Interviewer: A helix-borne phenylalanine stands out at this site on Pcc1, a transcription factor from Methanotorris. The target sequence is: MKVRFKMNIPSKEEICESLKVDNTSEGIIIKVNCKQNNMEVYIETHSIGSLKNALDDLFVNYSMGESIVKIARD

The starting antibody Fv is: VH: EVQLVESGAEVKKPGASVKVSCKASGYIFDLDFMHWVRQAPGQRLEWMGWILVIINFKKYSQKFQDRVTITRDTSASTAYMELSSLRSEDTAIYYCARLLLFGFISVDDVETDEFAYWGQGTLVTVSS VL: QSALTQPASVSGSPGQSITISCTGTSSDIGGYGDVSWFQQHPGKAPKLMLYDDSKRPSGVSSRFSGSKSGNTASLTISGLQAEDEADYYCSSEASIGEVVFGGGTKLTVL

Structure prediction before any mutation:
């Protein structure tokens, strides 16, 4: 089974840079690229379960980054 | 064949809450971005929020964020939208939809972003 | 947030081509916001006609085409037919992860 996920989501530069990654190991690809207030996410896995785990990790960190940036704004 | 079937029409009083369900079939619900969109009589479509079902991650419209809650039950392949503190201007048809805007998920080279699907709409009437 | 701007109405005769515009900003259409177009007949749910600016889903006539330049997207309907009479909405992603719709265009076929 080959599961591919691609998403473009608006993101502040500092949040995206903290999540930026290009990691490939044992048939799992996780790439996060930052362009012009846009986070490009690409994940390729062998199973839906592995996709869920990768997305959980990414979006937990994304949510923490959003909270930190919001707090620092003032 | 993909279908989104919403719960029946509702009549509510101001100050109440409403919860609309959207049962999905014909695709892998967990792999979905589910949107909620409303349309008041004679008005434009108005986006309320989305949920990335697989991780239960939600984004709400700034207009509705204080009153809307989007949830899902993956075992029932069902998404829910709850709108609280109802007012007369909340009278509208509420749709669940796949809008094909943010991304896609592909399993064995079968892409799921090729088809947008809308529920049939749920009329919510808020009257004093 | 900002609404996308569409003309309130457009009309055409059977067999003609018409174009409906959808204008946004650099925060949506002009940025990375992909444009979708929806057709809505009275009393019905919207139907997707175009996505990713110009792609047609299965079952949508090739008479429907889309383009985008700068902050403006366009839906063109060639060979206009009576059943094309409907409301048409554009949509795009906005910069903060929200979705924005146009105000809608009523197409009349005479």
């Amino acid at each position: 089974m080959k599961v591919r996920f691609k998403m473009n989501i608006p993101s502040k530069e500092e949040i995206c840079e903290s999540l930026k990654v290009d990691n490939t190991s044992e048939g799992i690809i996780i790439k996060v690229n930052c362009k012009q207030n846009n986070m490009e996410v690409y994940i390729e896995t062998h199973s839906i379960g592995s996709l869920k785990n990768a997305l959980d990790d990414l979006f937990v960190n994304y949510s923490m980054g959003e909270s930190i940036v919001k707090i620092a704004r003032d | 064949e993909v279908q989104l079937v919403e719960s029946g029409a509702e009549v509510k009083k101001p100050g109440a809450s409403v919860k609309v369900s959207c049962k999905a079939s014909g695709y892998i619900f967990d792999l979905d971005f589910m949107h909620w969109v409303r349309q008041a009589p004679g008005q434009r479509l108005e986006w309320m929020g989305w949920i990335l079902v697989i991780i239960n991650f939600k984004k709400y419209s700034q207009k509705f964020q204080d009153r809307v809650t989007i949830t899902r039950d993956t075992s029932a392949s069902t998404a829910y939208m709850e709108l609280s503190s109802l007012r007369s201007e909340d009278t509208a048809i509420y749709y669940c939809a796949r809008l094909l805007l943010f991304g896609f998920i592909s399993v064995d080279d079968v892409e799921t972003d090729e088809f947008a699907y809308w529920g049939q709409g749920t009329l919510v009437t808020v009257s004093s | 947030q900002s609404a996308l701007t569409q003309p309130a109405s457009v009309s055409g005769s059977p067999g003609q081509s018409i174009t409906i515009s959808c204008t946004g900003t650099s925060s949506d259409i002009g940025g990375y916001g992909d444009v979708s177009w929806f057709q809505q007949h009275p009393g019905k749910a919207p139907k997707l006609m175009l996505y990713d600016d110009s792609k047609r889903p299965s079952g949508v006539s090739s008479r429907f085409s889309g383009s985008k330049s700068g902050n403006t997207a366009s839906l063109t309907i060639s060979g206009l037919q009576a059943e094309d009479e409907a409301d048409y909405y554009c949509s795009s992603e906005a910069s903060i992860g929200e979705v924005v719709f146009g105000g809608g265009t009523k197409l009349t076929v005479l």

How do they meet?

Designer: The structures and binding effects here are all predictions from scoring modelled interfaces, not measurements. Numbering is sequential along each chain; binder residues carry VH or VL, and the rest are the target's. That phenylalanine, F59, and its helical neighbors meet CDR-H2, while CDR-H3 pairs with the strand beginning near K2.

Interviewer: What does the first trial, VH F33Y in CDR-H1, do?

Designer: Predicted binding is reduced. Phenylalanine touches F5 and M7, but tyrosine keeps only M7. The added hydroxyl may fit poorly in this nonpolar patch.

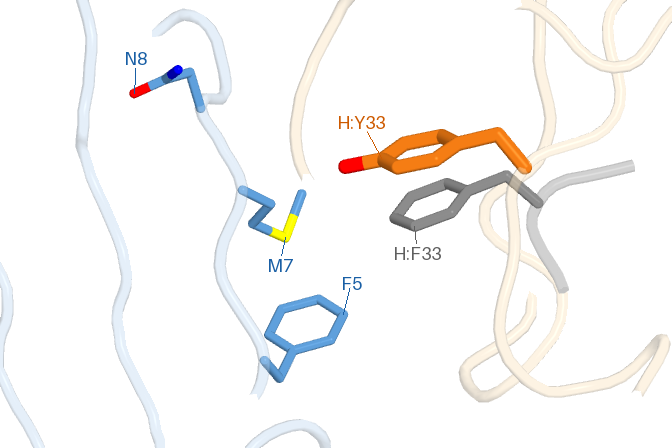
VH F33Y near F5, M7 and N8, with the old side chain gray, the new orange and target residues blue. Only one of the repeated predictions is pictured each time, with dashes for its possible hydrogen bonds; the text follows the consensus of the predictions, so the two can differ.

Interviewer: And VH D108Q, in CDR-H3?

Designer: Predicted binding is essentially unchanged. Glutamine keeps the main-chain pairing with K2 but loses aspartate's additional hydrogen bond to that backbone, which appears dispensable.

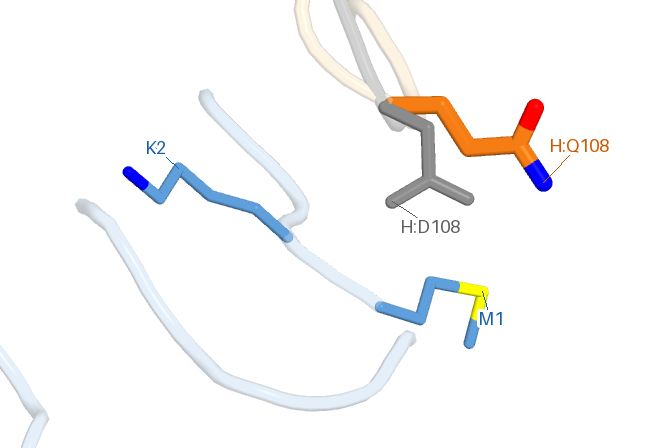
VH D108Q beside M1 and K2.

Interviewer: What about VL S95V, in CDR-L3?

Designer: It is about level by the score. Both side chains only graze P10, so valine probably finds little to bury.

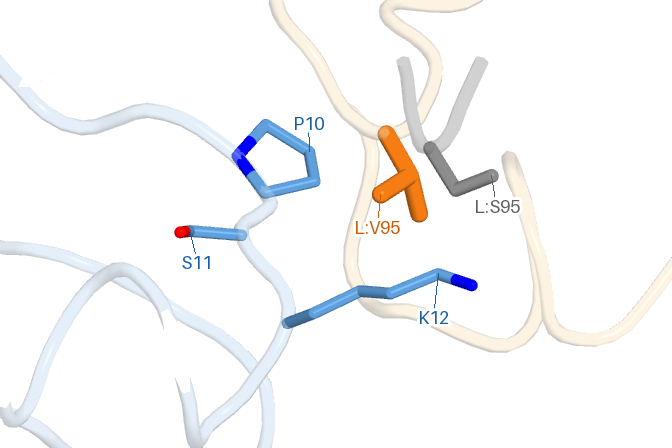
VL S95V near P10, S11 and K12, with the old binder overlaid on the new pose.

Interviewer: How does VH W50R/D109T fare?

Designer: Predicted affinity falls. The CDR-H2 tryptophan covers M7 and I9, and the CDR-H3 aspartate forms a salt bridge with R4. Neither replacement holds a steady contact, and VH F33 loses F5 and M7. Either swap could be responsible.

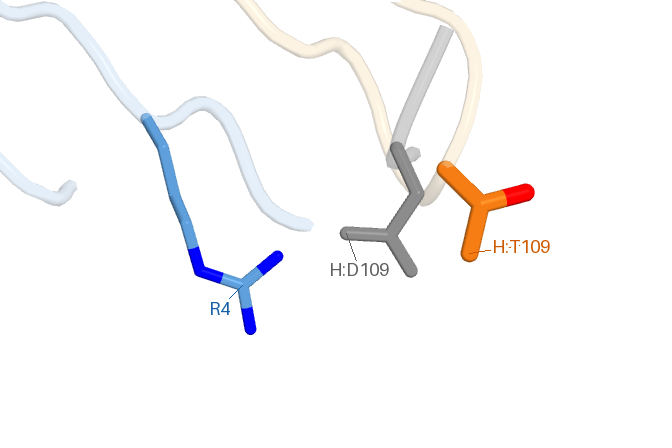
VH D109T beside R4.

Interviewer: Next is VH F104Y, in CDR-H3.

Designer: That is computed to be favorable and becomes the running best. Both residues hydrogen-bond to K6 through the backbone and lie against it. A hydroxyl may suit the surroundings of a charged lysine, though no new contact accounts for the gain.

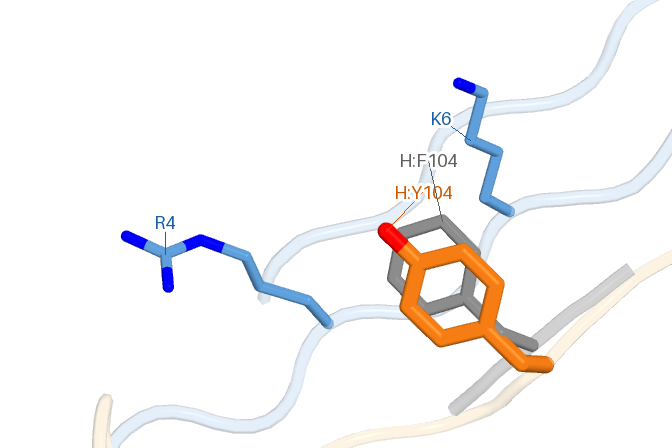
VH F104Y with R4 and K6.

Interviewer: And VH F102L, in the same loop?

Designer: It is inferior by the score. The backbone bond to N8 survives, but VH I105 loses L51, VH V107 loses M1 and VH F33 loses F5. The ring may help seat the loop.

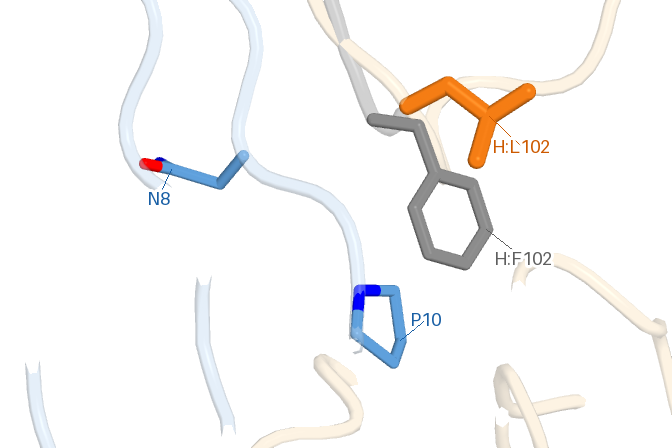
VH F102L near N8 and P10.

Interviewer: What happens with VH Y104K?

Designer: Predicted binding is reduced. Lysine retains the backbone bond to K6 but stops resting against it. A flat ring can cradle a lysine's hydrocarbon stem, whereas another positive charge may repel it.

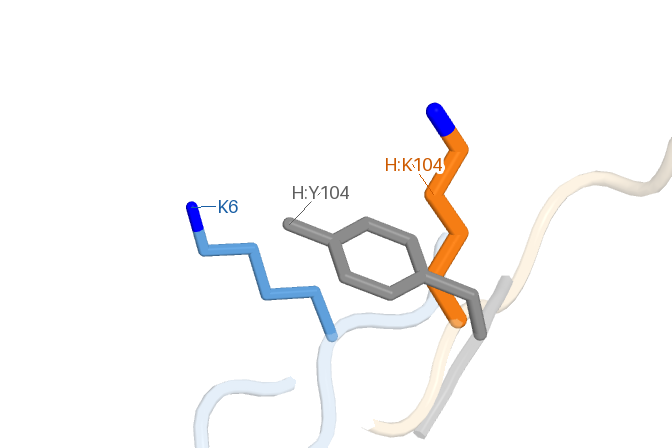
VH Y104K beside K6.

Interviewer: How about VH S106T, also in CDR-H3?

Designer: Predicted affinity rises, and threonine joins the running best. The backbone bond to R4 stays, while VH F33 loses F5, so contacts don't explain the gain. Threonine's branched side chain favors extended backbones and may steady the strand pairing.

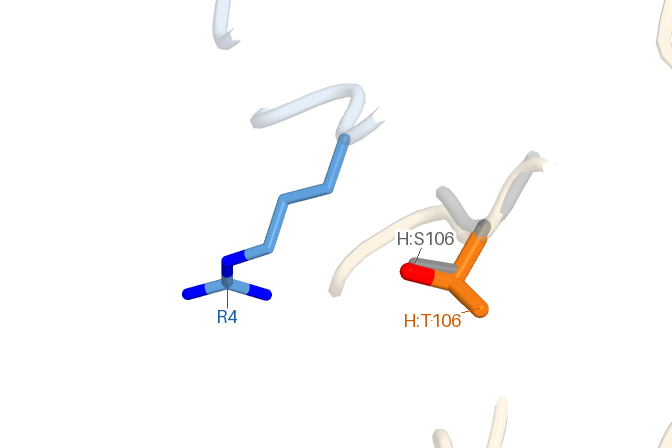
VH S106T beside R4.

Interviewer: What does VL Y32F do in CDR-L1?

Designer: Predicted binding is about the same, so it is not kept. Tyrosine touches P10 and N38 and hydrogen-bonds to N38. Phenylalanine gives up that bond, keeps both neighbors and reaches I9, perhaps an even trade.

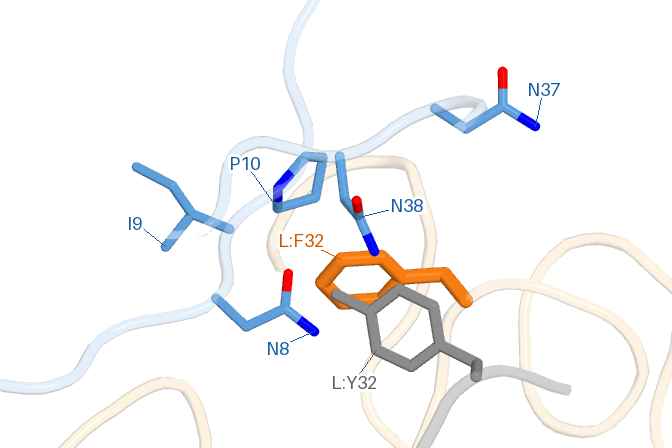
VL Y32F among N8, I9, P10, N37 and N38.

Interviewer: Suppose VH F57K, in CDR-H2, accompanies VL Y32F?

Designer: The pair is far inferior by the score. Lysine still touches F59, but without an aromatic face. VL F32 loses P10 and the N38 hydrogen bond, and VH L52 shifts from F5 to F59. The earlier neutral result for VL Y32F casts suspicion on the lysine or the combination.

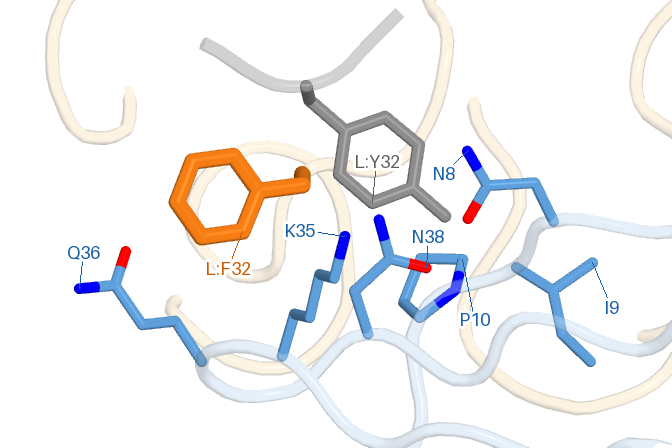
VL Y32F with N8, I9, P10, K35, Q36 and N38.

Interviewer: And VH F57K alone?

Designer: It is computed to be unfavorable, though less so than the pair. Contact with F59 persists, and VH L52 again trades F5 for F59. A flexible, charged chain probably covers that ring less well than phenylalanine does.

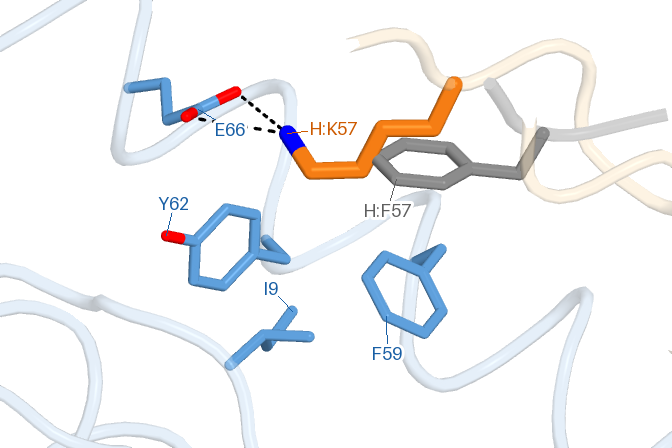
VH F57K near I9, F59, Y62 and E66.

Interviewer: What about VH Y104L with VL I96V, in CDR-L3?

Designer: Predicted affinity falls sharply. Leucine keeps the backbone bond but no longer lies against K6, while both VL side chains merely brush P10. Elsewhere, VH I28 loses I48 and VH F33 loses M7. The missing ring is a plausible cause, but neither swap is isolated.

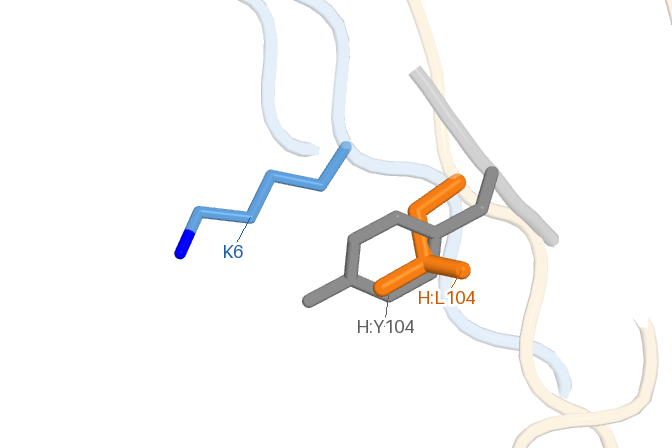
VH Y104L beside K6.

Interviewer: How does VH F33L with VL Y32F compare?

Designer: Predicted binding is improved, and both swaps enter the running best. Leucine only skims M7, but VH W50 now reaches it and VH L52 gains F59. VL F32 holds P10 and N38 without the hydrogen bond. Since VL Y32F alone is neutral, the smaller leucine may be letting its neighbors settle, though it is never tried alone.

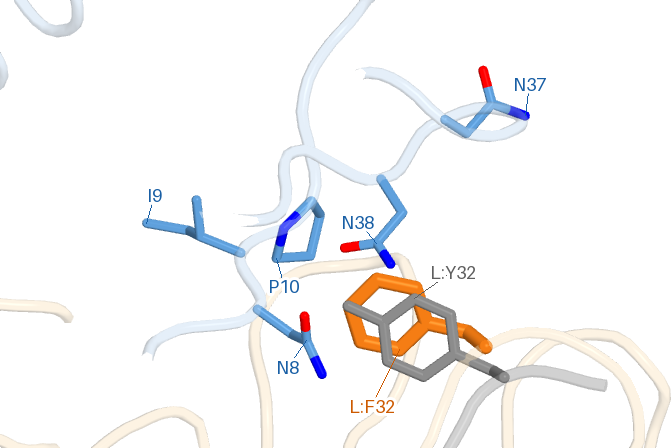
VL Y32F near N8, I9, P10, N37 and N38.

Interviewer: And VL G31S/G33D, in CDR-L1?

Designer: Predicted binding is effectively unchanged. Neither glycine has a steady contact, nor does the serine. Aspartate grazes N38 while VL F32 loses it, suggesting these positions are peripheral.

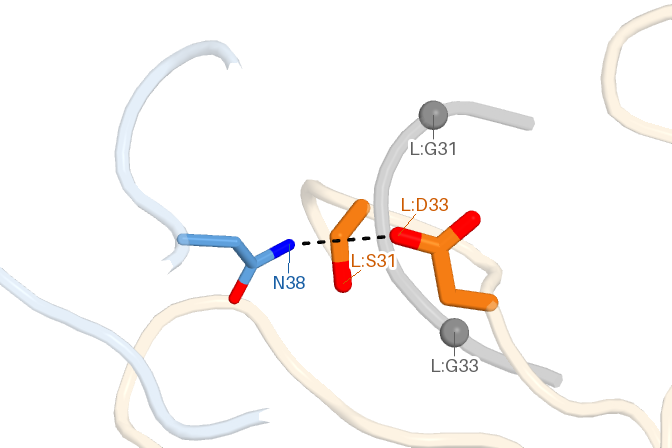
VL G31S/G33D near N38.

Interviewer: What does VH F57K do on this running best?

Designer: Predicted affinity falls. Phenylalanine now spans F59 and Y62, and lysine retains only F59. VH L52 also loses F59, and VH I55 loses D56. New contacts from VL F32 to N37 and VL D34 to N8 apparently cannot compensate.

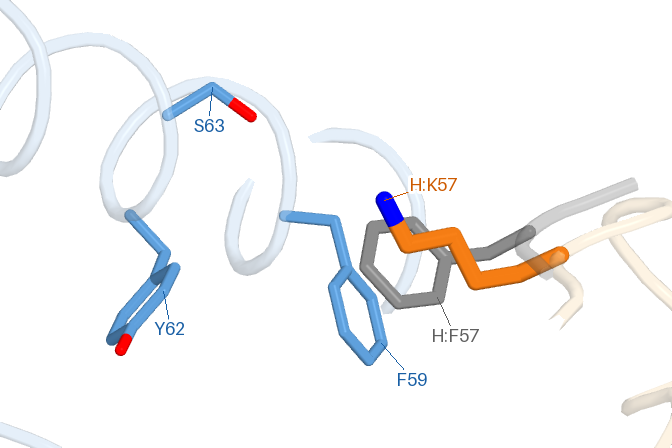
VH F57K with F59, Y62 and S63.

Interviewer: What about VH L33Y?

Designer: It is computed to be strongly unfavorable. Tyrosine makes fuller contact with M7, yet VH L52 loses F59 and VH F102 loses its backbone bond to N8. As in the first trial, tyrosine may be too bulky or polar here.

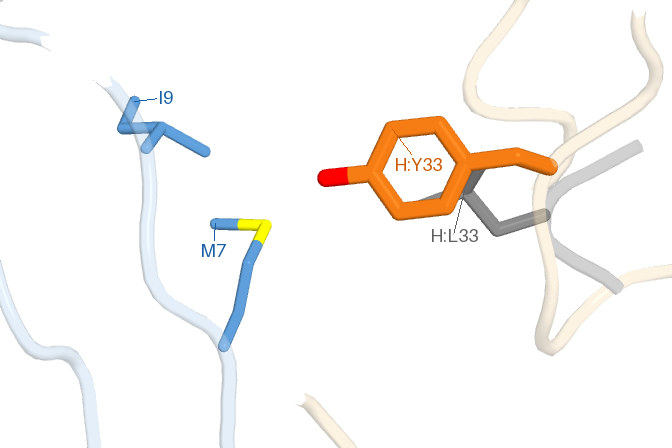
VH L33Y beside M7 and I9.

Interviewer: And VH I54L, in CDR-H2, with VL D34E, in CDR-L1?

Designer: The score barely moves. Leucine meets L51 and K52 as isoleucine does, and either acid only brushes N8. Both swaps conserve the chemistry, and neither is kept.

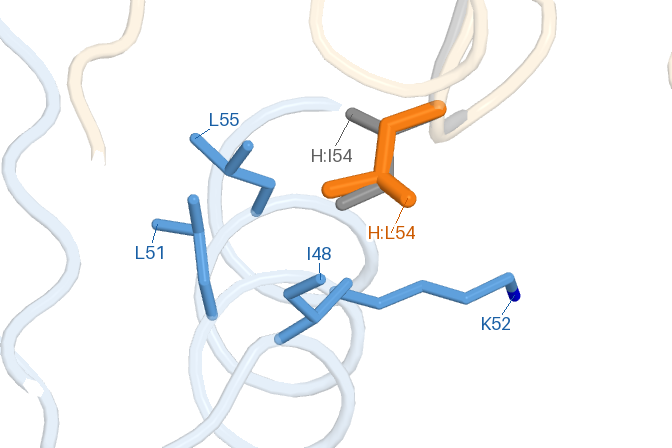
VH I54L among I48, L51, K52 and L55.

Interviewer: Which design is best overall?

Designer: The one with VH F33L/F104Y/S106T and VL Y32F, which is far superior to the start by the score and has a confidently predicted interface: VH: EVQLVESGAEVKKPGASVKVSCKASGYIFDLDLMHWVRQAPGQRLEWMGWILVIINFKKYSQKFQDRVTITRDTSASTAYMELSSLRSEDTAIYYCARLLLFGYITVDDVETDEFAYWGQGTLVTVSS VL: QSALTQPASVSGSPGQSITISCTGTSSDIGGFGDVSWFQQHPGKAPKLMLYDDSKRPSGVSSRFSGSKSGNTASLTISGLQAEDEADYYCSSEASIGEVVFGGGTKLTVL

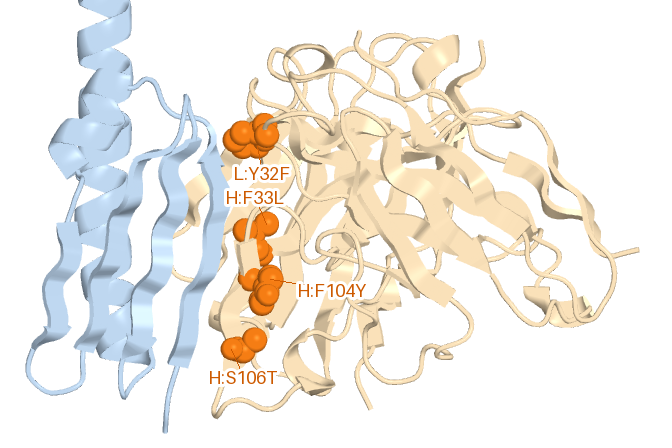
The final complex, target pale blue and binder pale orange, with changed side chains as orange spheres.

Interviewer: So what does this target want from a binder?

Designer: The predictions favor a CDR-H3 that pairs backbone to backbone with K2, R4, K6 and N8, with phenylalanine at VH 102, tyrosine at VH 104 against K6, and threonine at VH 106.

They also favor nonpolar cover for the helical face: VH I28 and VH L31 at I48, aliphatic side chains at VH 52, 54 and 55, and an aromatic at VH 57 against F59 and Y62. VH W50 over M7 and I9 and the salt bridge from VH D109 to R4 look worth keeping, though they are only changed together. Leucine at VH 33 works alongside phenylalanine at VL 32, which meets P10 and N38.

The models disfavor tyrosine at VH 33, lysine at VH 57 or 104, and leucine at VH 102, even when the residue's main contact survives.